# Designing an antibody Fv against a FeoA-like domain

The target is a ferrous iron transporter FeoA-like domain-containing protein from Acidobacteriota: MALSQLEIGKVGVVSTLDLPDDVQHHLMHMGFVPEARVIALRRAPAGDPTVYAIDGLEIALRRDTACSIHIRRASDDLEGQP

The starting Fv, numbered sequentially along each chain, is: VH: QVQLVQSGAEVKKPGSSVKVSCKASGGSISVDFYSWVRQAPGQGLEWMGWIVAGVNYKNYAQKFQGRVIITADESSNTAYMELNSLKSEDTAVYYCAKLESDDDDDDGYDYPIALGIWGQGTMVTVSS VL: DIVLTQTPLSLPVSLGDQASISCRSSQSLVDSDGILYLHWYLQKPGQSPKLLIYKVSNRASGVPDRFSGSGSGTDFTLKISRVEAEDLGVYFCSQTDVDLRITFGAGTKLELK

Modelled complex:
């Protein structure tokens, strides 16, 4: 699923980024790397941008950026946990 | 169903610290908001802060900033609240509670809304 | 932080009475999506608080329909149509703000006359 589809208060796990190289490298420097955990915190009045927390930092991402960050819900992994 | 079981009652001296534990079962400490709320005898509820352990994200009430440390151990599925420099007015029942997120509704928004699941509480008495 | 003011602080009733509890916020609680994050909890004697009403008017699971919540802006009300003995205790309103910070009202004790 895309990061832009992550519900507020839910934790996602980053899989891949599909963005222009300079944007992608900047986001990876901010902590958007494979297997990193991210939470959606709040949305602005118009529903965009969304504020996320990752690696202890808050970052606002527009939907057109967040839709190119591929994730899975962390809750989907819980059924497979020992 | 998530259940929250807290550590037992404690008696402390002024100036000391207390660390209360909250073990979750039926859910994961890593993916949900776990809050701490206290209630002095005969008084109302005070929110102290919360943690989301899986992203190491915390928020504290201004009143407790600098005295409270909220942590979690993902391997034991346990949240902790440590309160330092205890005073007699810190005598209270300390609750852990899980912040429930609403599922997606027709408008596509899903917000953390309310403290839906509460631990049994831990009495901390501070007396000289 | 948002301050919630509950009135009355004590509400003596007889069983079968209608009861009404007010919660007033220091700021409007309407966010940009039109959702209000104002909640009500009941704490019975010797028990942990329990969620009663969330987002102004939604009853939590297992809450009887004699409980209803209403309000908008800064003024919110919890109503009990016919008080039963199991409804006695302290009622707290609460809000969750945009940063997910939480505040509570001082509580309203519902008690027998």
């Amino acid at each position: 699923m895309a990061l832009s589809q992550l519900e507020i208060g839910k934790v996602g796990v980053v899989s891949t980024l599909d963005l222009p190289d300079d944007v992608q490298h900047h986001l990876m420097h901010m902590g958007f790397v494979p297997e990193a955990r991210v939470i959606a915190l709040r949305r602005a009045p118009a529903g965009d941008p969304t504020v996320y927390a990752i690696d202890g930092l808050e970052i606002a991402l527009r939907r057109d950026t967040a839709c190119s960050i591929h994730i899975r819900r962390a809750s989907d992994d819980l059924e497979g946990q020992p | 169903q998530v259940q929250l079981v807290q550590s037992g009652a404690e008696v402390k001296k002024p100036g000391s610290s207390v660390k209360v534990s909250c073990k979750a079962s039926g859910g994961s400490i890593s993916v949900d908001f776990y809050s701490w709320v206290r209630q002095a005898p005969g008084q109302g509820l005070e929110w102290m802060g919360w943690i989301v352990a899986g992203v190491n994200y915390k928020n504290y009430a201004q009143k407790f900033q600098g005295r409270v440390i909220i942590t979690a151990d993902e391997s034991s599925n346990t949240a902790y609240m440590e309160l330092n420099s205890l005073k007699s007015e810190d005598t209270a029942v300390y609750y852990c509670a899980k912040l429930e997120s609403d599922d997606d509704d027709d408008d596509g928004y899903d917000y953390p809304i309310a403290l839906g699941i509460w631990g049994q509480g831990t009495m901390v008495t501070v007396s000289s | 932080d948002i301050v919630l003011t509950q009135t009355p602080l004590s509400l003596p009733v007889s069983l079968g009475d209608q009861a009404s509890i007010s919660c007033r916020s220091s700021q409007s609680l309407v966010d940009s999506d039109g959702i209000l994050y104002l909640h009500w909890y009941l704490q019975k004697p010797g028990q942990s608080p329990k969620l009663l009403i969330y987002k102004v008017s939604n009853r939590a699971s297992g809450v009887p329909d004699r409980f209803s919540g209403s309000g908008s802006g800064t003024d919110f009300t919890l109503k009990i149509s016919r008080v039963e003995a199991e409804d006695l205790g302290v009622y707290f309103c609460s809000q969750t703000d945009v940063d997910l910070r939480i505040t509570f009202g001082a509580g309203t004790k519902l008690e027998l006359k």

All structures and binding outcomes here are computed predictions, with no measurements behind them.

## Design 1

Heavy Val55, in CDR-H2, packs against target Arg37, Val38 and Ile39 and is swapped to Asn. One would expect this variant to bind more weakly than its parent, the starting Fv. No reliable complex emerges, probably because a polar amide is a poor substitute for valine on this largely nonpolar stretch of strand.

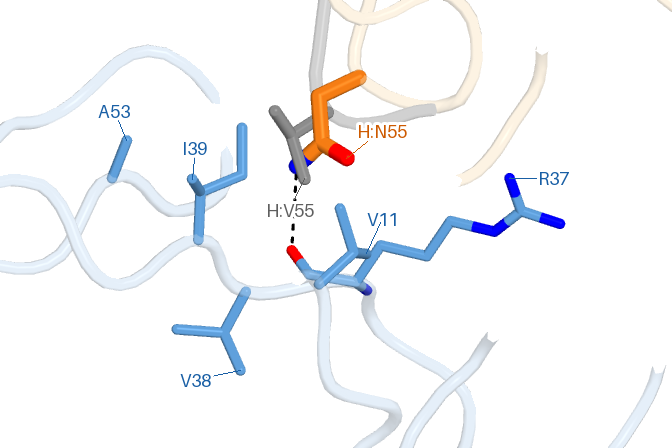
Heavy Val55 to Asn beside target Arg37, Val38 and Ile39, with the old side chain gray, the new one orange and target residues blue. Only one of the repeated predictions is pictured each time, with dashes for its possible hydrogen bonds; the text counts only contacts that most of the models share.

## Design 2

The swaps are heavy Tyr111 to Arg, heavy Pro112 to Val and light Leu100 to Val. Both heavy residues lie against target Ile8, Pro112 also meets Gly9, and light Leu100 grazes target Leu41. Engagement with the target likely remains steady, so the parent stays. Arg111 keeps the Ile8 contact, while neither valine holds one, suggesting that the lost contacts are dispensable here.

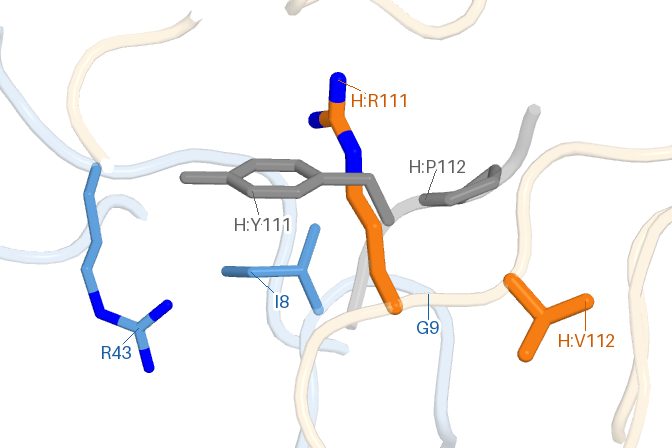
Heavy Tyr111 to Arg and Pro112 to Val, with target Ile8, Gly9 and Arg43.

## Design 3

Heavy Gly54 to Asp alters a residue that brushes target Arg37, and heavy Tyr111 to Leu alters one resting on target Ile8. Modelled with the target, the variant is seemingly a weaker binder and is dropped. Its placement is uncertain. Aspartate might crowd CDR-H2 despite the favorable charge nearby, but either swap could be responsible.

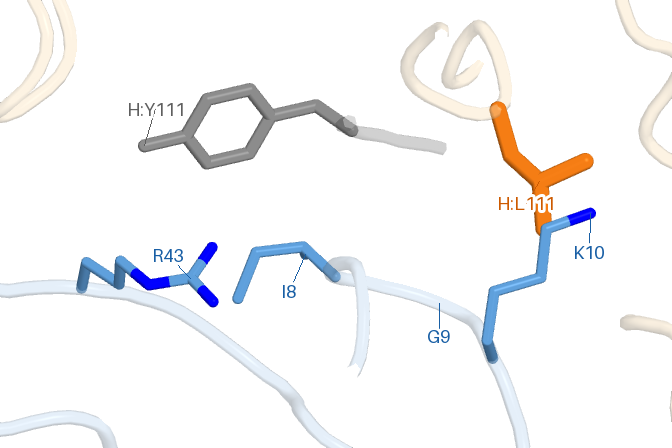
Heavy Tyr111 to Leu, laid onto the parent's pose, with target Ile8, Gly9, Lys10 and Arg43.

## Design 4

Heavy Tyr57 to Leu is paired with heavy Ser101 to Arg. The tyrosine packs on target Leu41, Ala53 and Glu58 and hydrogen-bonds to Glu58; the serine skims target residues 8 to 10. The pair is predicted to be affinity-neutral, and the parent stays.

Leu57 retains Leu41 and Ala53, and heavy Val55 gains a backbone hydrogen bond to target Gly56. Arg101 packs against target Lys10, bringing like charges together. Gains and losses may cancel.

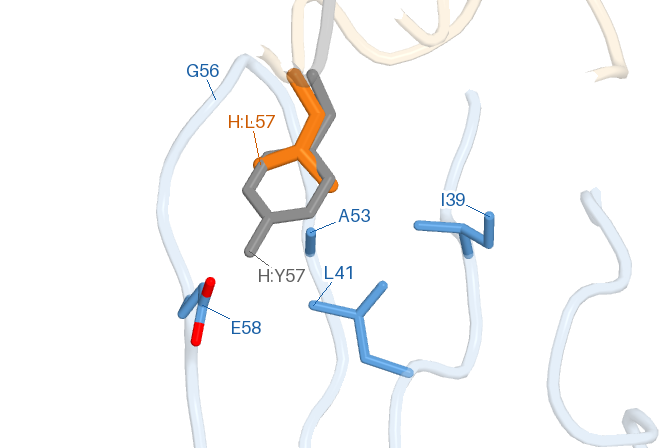
Heavy Tyr57 to Leu, with target Leu41, Ala53, Gly56 and Glu58.

## Design 5

Heavy Gly54, at the edge of target Arg37, becomes Gln, and heavy Tyr109, packed on target Arg43, becomes Trp. Under these swaps, predicted affinity goes down, and neither is kept. The model finds no convincing binding position. Both add bulk, and a second setback involving position 54 hints at limited room there.

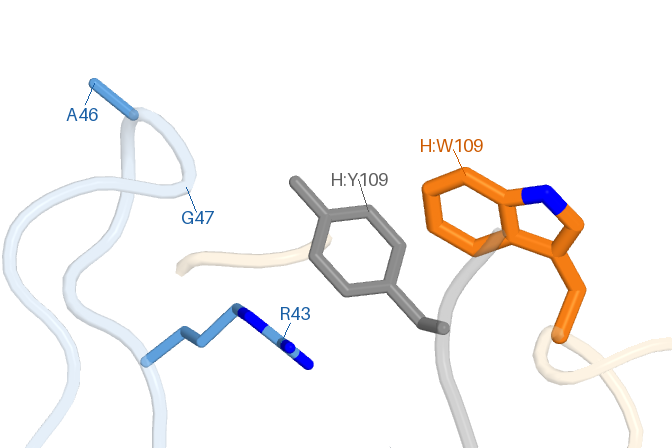
Heavy Tyr109 to Trp, laid onto the parent's pose, with target Arg43, Ala46 and Gly47.

## Design 6

The heavy swaps are Phe33 to Leu, Tyr57 to His and Asp110 to Leu. Phe33 covers target Gly9 and Ile39, Tyr57 meets Leu41, Ala53 and Glu58, and Asp110 touches Glu7 and bonds backbone to backbone with Ile8. One would expect binding about as tight as that of the parent, which stays.

His57 and Leu110 preserve their predecessors' contacts, but Leu33 only grazes Gly9. New contacts elsewhere, including a salt bridge from heavy Asp32 to target Lys10, may compensate.

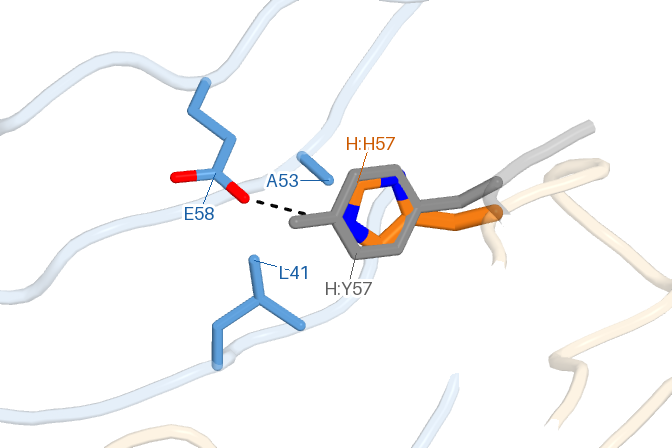
Heavy Tyr57 to His, with target Leu41, Ala53 and Glu58.

## Design 7

Heavy Asn56, in faint contact with target Gly56, is swapped to Phe. Engagement with the target likely fades, and the swap is discarded. No dependable complex forms. The ring may not fit beside this target loop, or CDR-H2 may need asparagine for its shape.

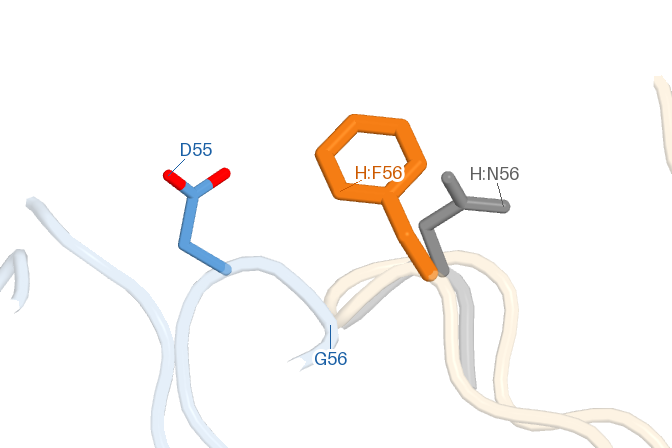
Heavy Asn56 to Phe, with target Asp55 and Gly56.

## Design 8

Heavy Tyr34 to Ile changes a CDR-H1 residue with no lasting target contact, and heavy Tyr111 to Arg changes one lying on target Ile8. In the model this is seemingly a much stronger binder, and it becomes the parent.

Ile34 makes no steady contact either and Arg111 still meets Ile8, but the Fv shifts on the target. These contacts do not explain the gain. Ile34 might reshape the loops from beneath, though neither swap is tested alone.

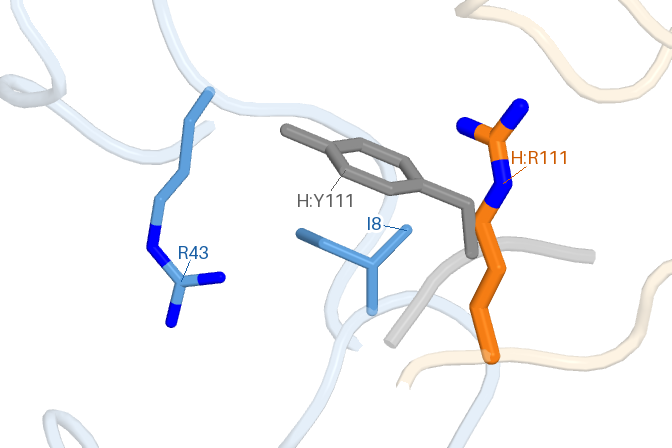
Heavy Tyr111 to Arg, with target Ile8 and Arg43.

## Design 9

Heavy Phe33, on target Gly9 and Ile39, becomes Ile, and heavy Tyr109, now just reaching target Lys10, becomes Asp. The combination is computed to be affinity-reducing and is set aside.

The Fv shifts again. Ile33 keeps only Ile39, Asp109 brushes target Ile8, and heavy Val31 loses target Val11. A flat ring may cover the exposed backbone at Gly9 better than a branched chain, although Asp109 could share the blame.

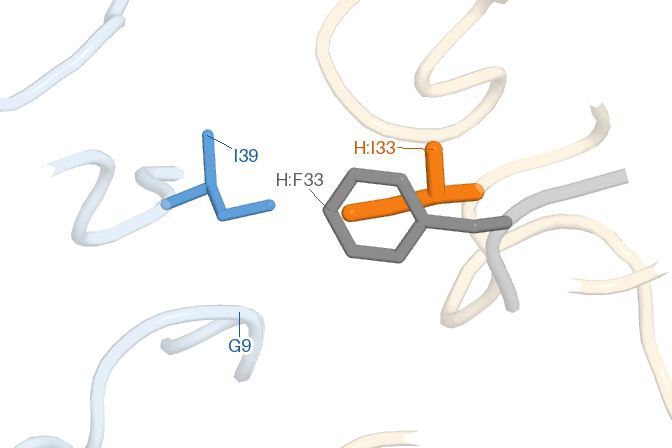
Heavy Phe33 to Ile, with target Gly9 and Ile39.

## Design 10

Heavy Gly54, whose backbone now hydrogen-bonds to target Arg37, is swapped to Ala. Predicted affinity goes up, making this the new parent. Alanine keeps the bond and adds packing against Arg37. A methyl group plausibly fills a small gap that Asp or Gln might overfill.

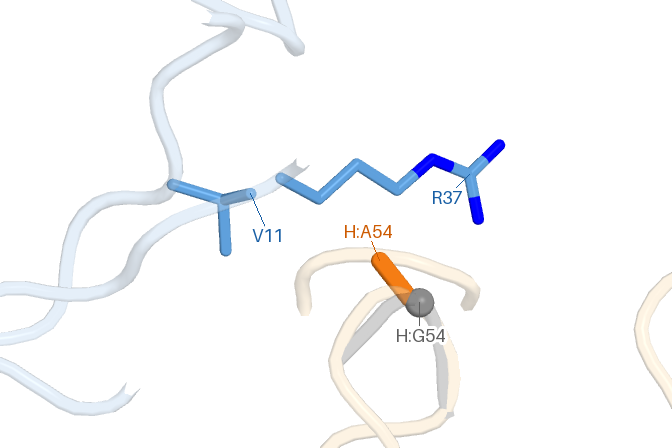
Heavy Gly54 to Ala, with target Val11 and Arg37.

## Design 11

Heavy Ser101, in CDR-H3, hydrogen-bonds to target Lys10 and is swapped to His. One would expect this variant to bind about as tightly as the parent, so serine stays. Histidine trades the bond for packing on Lys10, apparently an even exchange.

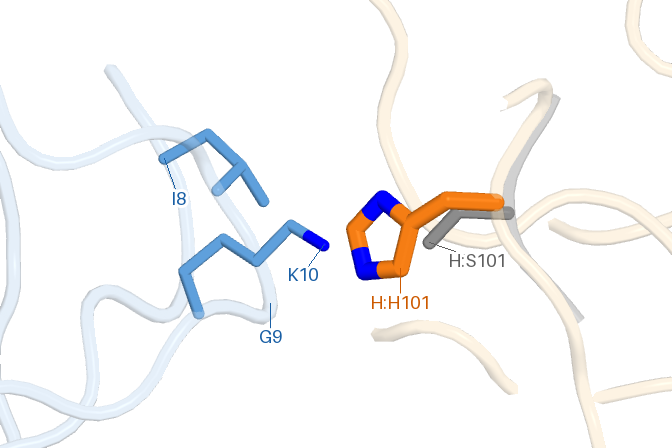
Heavy Ser101 to His, with target Ile8, Gly9 and Lys10.

## Design 12

The heavy swaps are Ser28 to Ala, Ala54 to Lys and Tyr57 to Phe. The old residues contact target Leu78, Arg37 and the Leu41, Ala53 and Glu58 patch, respectively. Engagement likely fades sharply, and the parent stands.

No trustworthy pose remains. Lys54 is the natural suspect, since it would put a long, positive side chain beside Arg37, but its effect is not isolated.

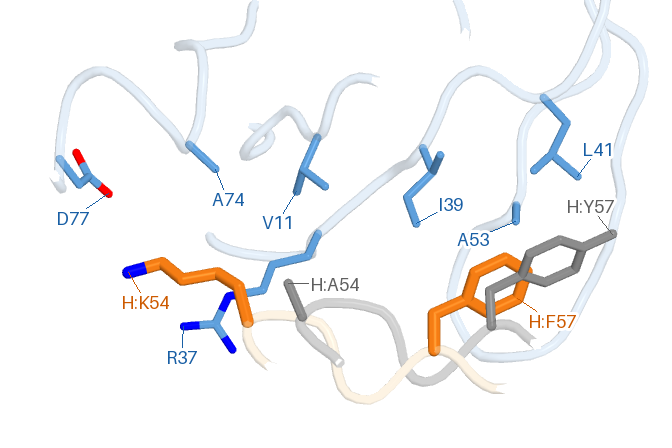
Heavy Tyr57 to Phe and Ala54 to Lys, with target Arg37, Ile39, Leu41 and Ala53.

## Design 13

This design combines heavy Tyr57 to Leu, heavy Asp110 to Asn and light Leu100 to His. Tyr57 holds target Leu41, Ala53 and Glu58, Asp110 skims Glu7, Ile8 and Lys10, and light Leu100 has no stable contact. The modelled variant is seemingly a stronger binder, and all three swaps carry forward.

Leu57 keeps the two nonpolar partners, Asn110 makes no steady contact, and light His100 hydrogen-bonds to the backbone of target Leu41. That bond may help, as may removing a negative charge near Glu7; the credit cannot be divided.

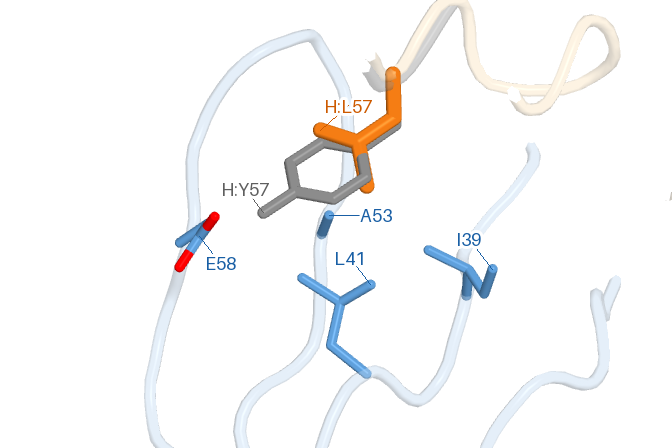
Heavy Tyr57 to Leu, with target Ile39, Leu41, Ala53 and Glu58.

## Design 14

Heavy Ser28, resting on Leu78 in a target helix, is swapped to Pro. The change is predicted to be affinity-neutral and is not kept. Proline maintains the contact, suggesting that this site does not need a hydroxyl. Heavy Val55 and Leu57 also pick up target Gly56, without evident benefit.

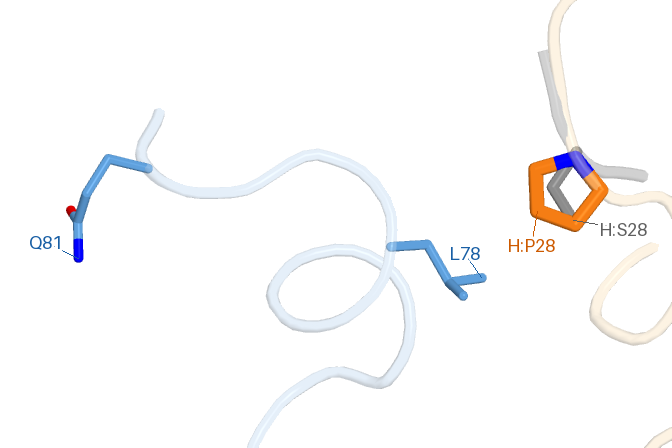
Heavy Ser28 to Pro, with target Leu78 and Gln81.

## Design 15

Heavy Gly27, which has no steady contact, becomes Ser, and heavy Ser101, hydrogen-bonded to target Lys10, becomes Asp. Computed affinity holds steady, leaving the parent in place.

Ser27 remains uninvolved, Asp101 forms a salt bridge with Lys10, and the contacts with target Gly56 reappear. The cost of stripping water from two charges may offset their attraction.

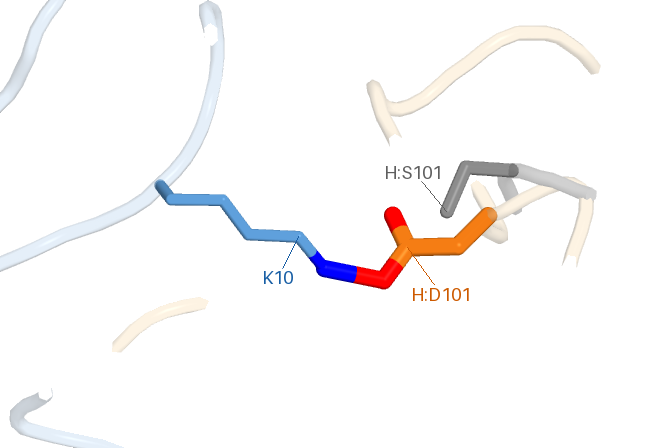
Heavy Ser101 to Asp, with target Lys10.

## Design 16

Heavy Val55 to Leu and heavy Leu57 to Gly alter the residues covering target Arg37 to Ile39 and target Leu41 and Ala53, respectively. One would expect far weaker binding, and both swaps are dropped.

The complex cannot be placed with confidence. Glycine removes the packing that Tyr, His and Leu all supply at 57, while leucine may fit poorly in the space valine occupies at 55.

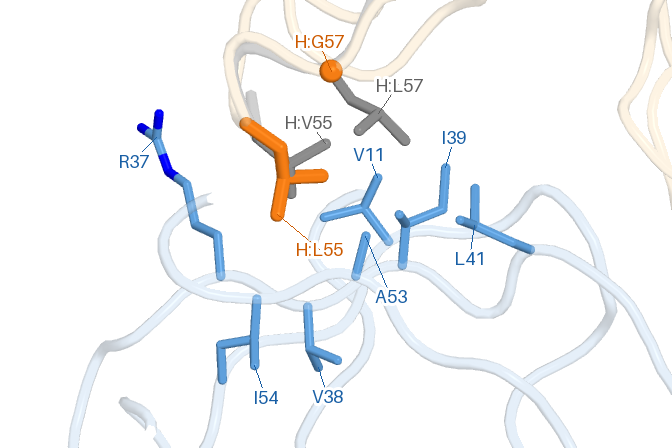
Heavy Val55 to Leu and Leu57 to Gly, with target Arg37, Val38, Ile39, Leu41 and Ala53.

## Design 17

Heavy Val31, packed on target Val11 and Leu78, becomes Asn, and heavy Ser101, bonded to target Lys10, becomes His. Engagement likely intensifies, and this design becomes the parent.

Asn31 keeps only Val11, while His101 lies across Gly9 and Lys10. Heavy Pro112 gains target Ile8, and heavy Val55 and Leu57 reach target Gly56. Since His101 alone is predicted to be neutral in design 11, the gain may depend on Asn31 or on the swaps adopted in between.

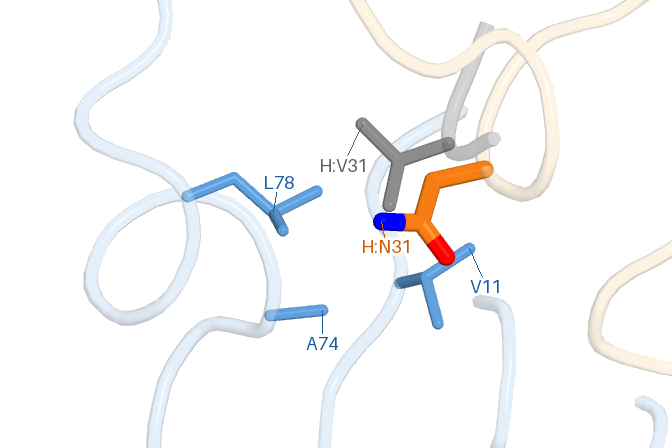
Heavy Val31 to Asn, with target Val11, Ala74 and Leu78.

## Design 18

The swaps are heavy Ala54 to Gly, heavy His101 to Ser and light His100 to Leu. These restore the starting residues opposite target Arg37, target Gly9 and Lys10, and the target Leu41 backbone, respectively. The modelled variant is seemingly a much weaker binder, so the parent stays.

Gly54 keeps its backbone bond but loses the packing, Ser101 only grazes Lys10, and light Leu100 cannot supply histidine's hydrogen bond. Heavy Pro112 also loses target Ile8. Several small losses probably add up.

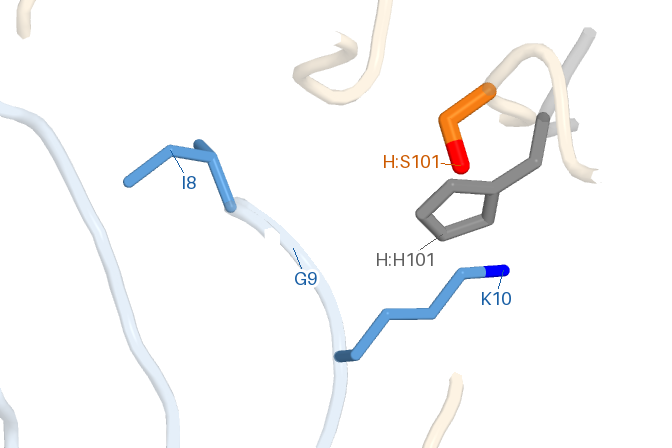
Heavy His101 to Ser, with target Ile8, Gly9 and Lys10.

## What the predictions favor

Design 17 is the best overall, with a confidently modelled interface and far stronger predicted binding than the start. It carries heavy Asn31, Ile34, Ala54, Leu57, His101, Asn110 and Arg111, plus light His100.

Its sequence is: VH: QVQLVQSGAEVKKPGSSVKVSCKASGGSISNDFISWVRQAPGQGLEWMGWIVAAVNLKNYAQKFQGRVIITADESSNTAYMELNSLKSEDTAVYYCAKLEHDDDDDDGYNRPIALGIWGQGTMVTVSS VL: DIVLTQTPLSLPVSLGDQASISCRSSQSLVDSDGILYLHWYLQKPGQSPKLLIYKVSNRASGVPDRFSGSGSGTDFTLKISRVEAEDLGVYFCSQTDVDHRITFGAGTKLELK

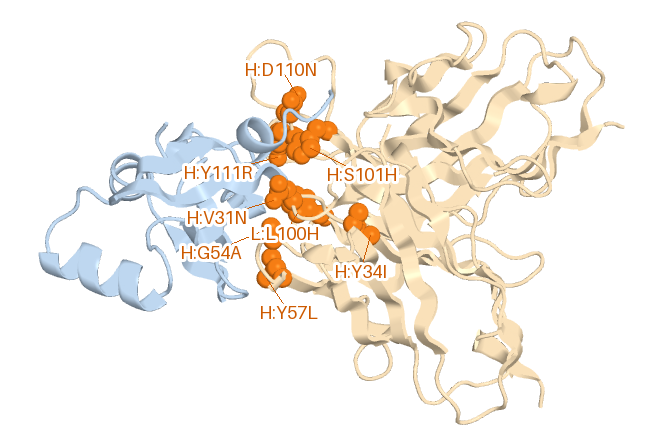
The final complex, with the target pale blue, the Fv pale orange and side chains that differ from the start as orange spheres.

The predictions favor a close CDR-H2 fit along the target's strands: a small Ala at heavy 54 against Arg37, Val at 55 across Arg37 to Ile39, and a packing side chain such as Leu at 57 over Leu41 and Ala53. A hydrogen bond to target Glu58 appears optional. Heavy Val52 and Phe33 add nonpolar cover on target Ile39.

Around this core, heavy Asn31 meets target Val11, and heavy Tyr109, Pro112 and His101 cover target Glu7 to Lys10, where a salt bridge from position 101 brings no evident gain. Light His100 bonds to the target Leu41 backbone, and the acidic heavy Glu74 and light Asp99 pair with target Arg37 and Arg42. Heavy Ile34 and Arg111 are best kept together, although their predicted benefit is unexplained.

The clearest swaps to avoid are Asn at heavy 55 and Phe at heavy 56. Evidence from combined swaps also argues against anything larger than Ala at heavy 54, Leu at 55 together with Gly at 57, and Ile at 33 together with Asp at 109.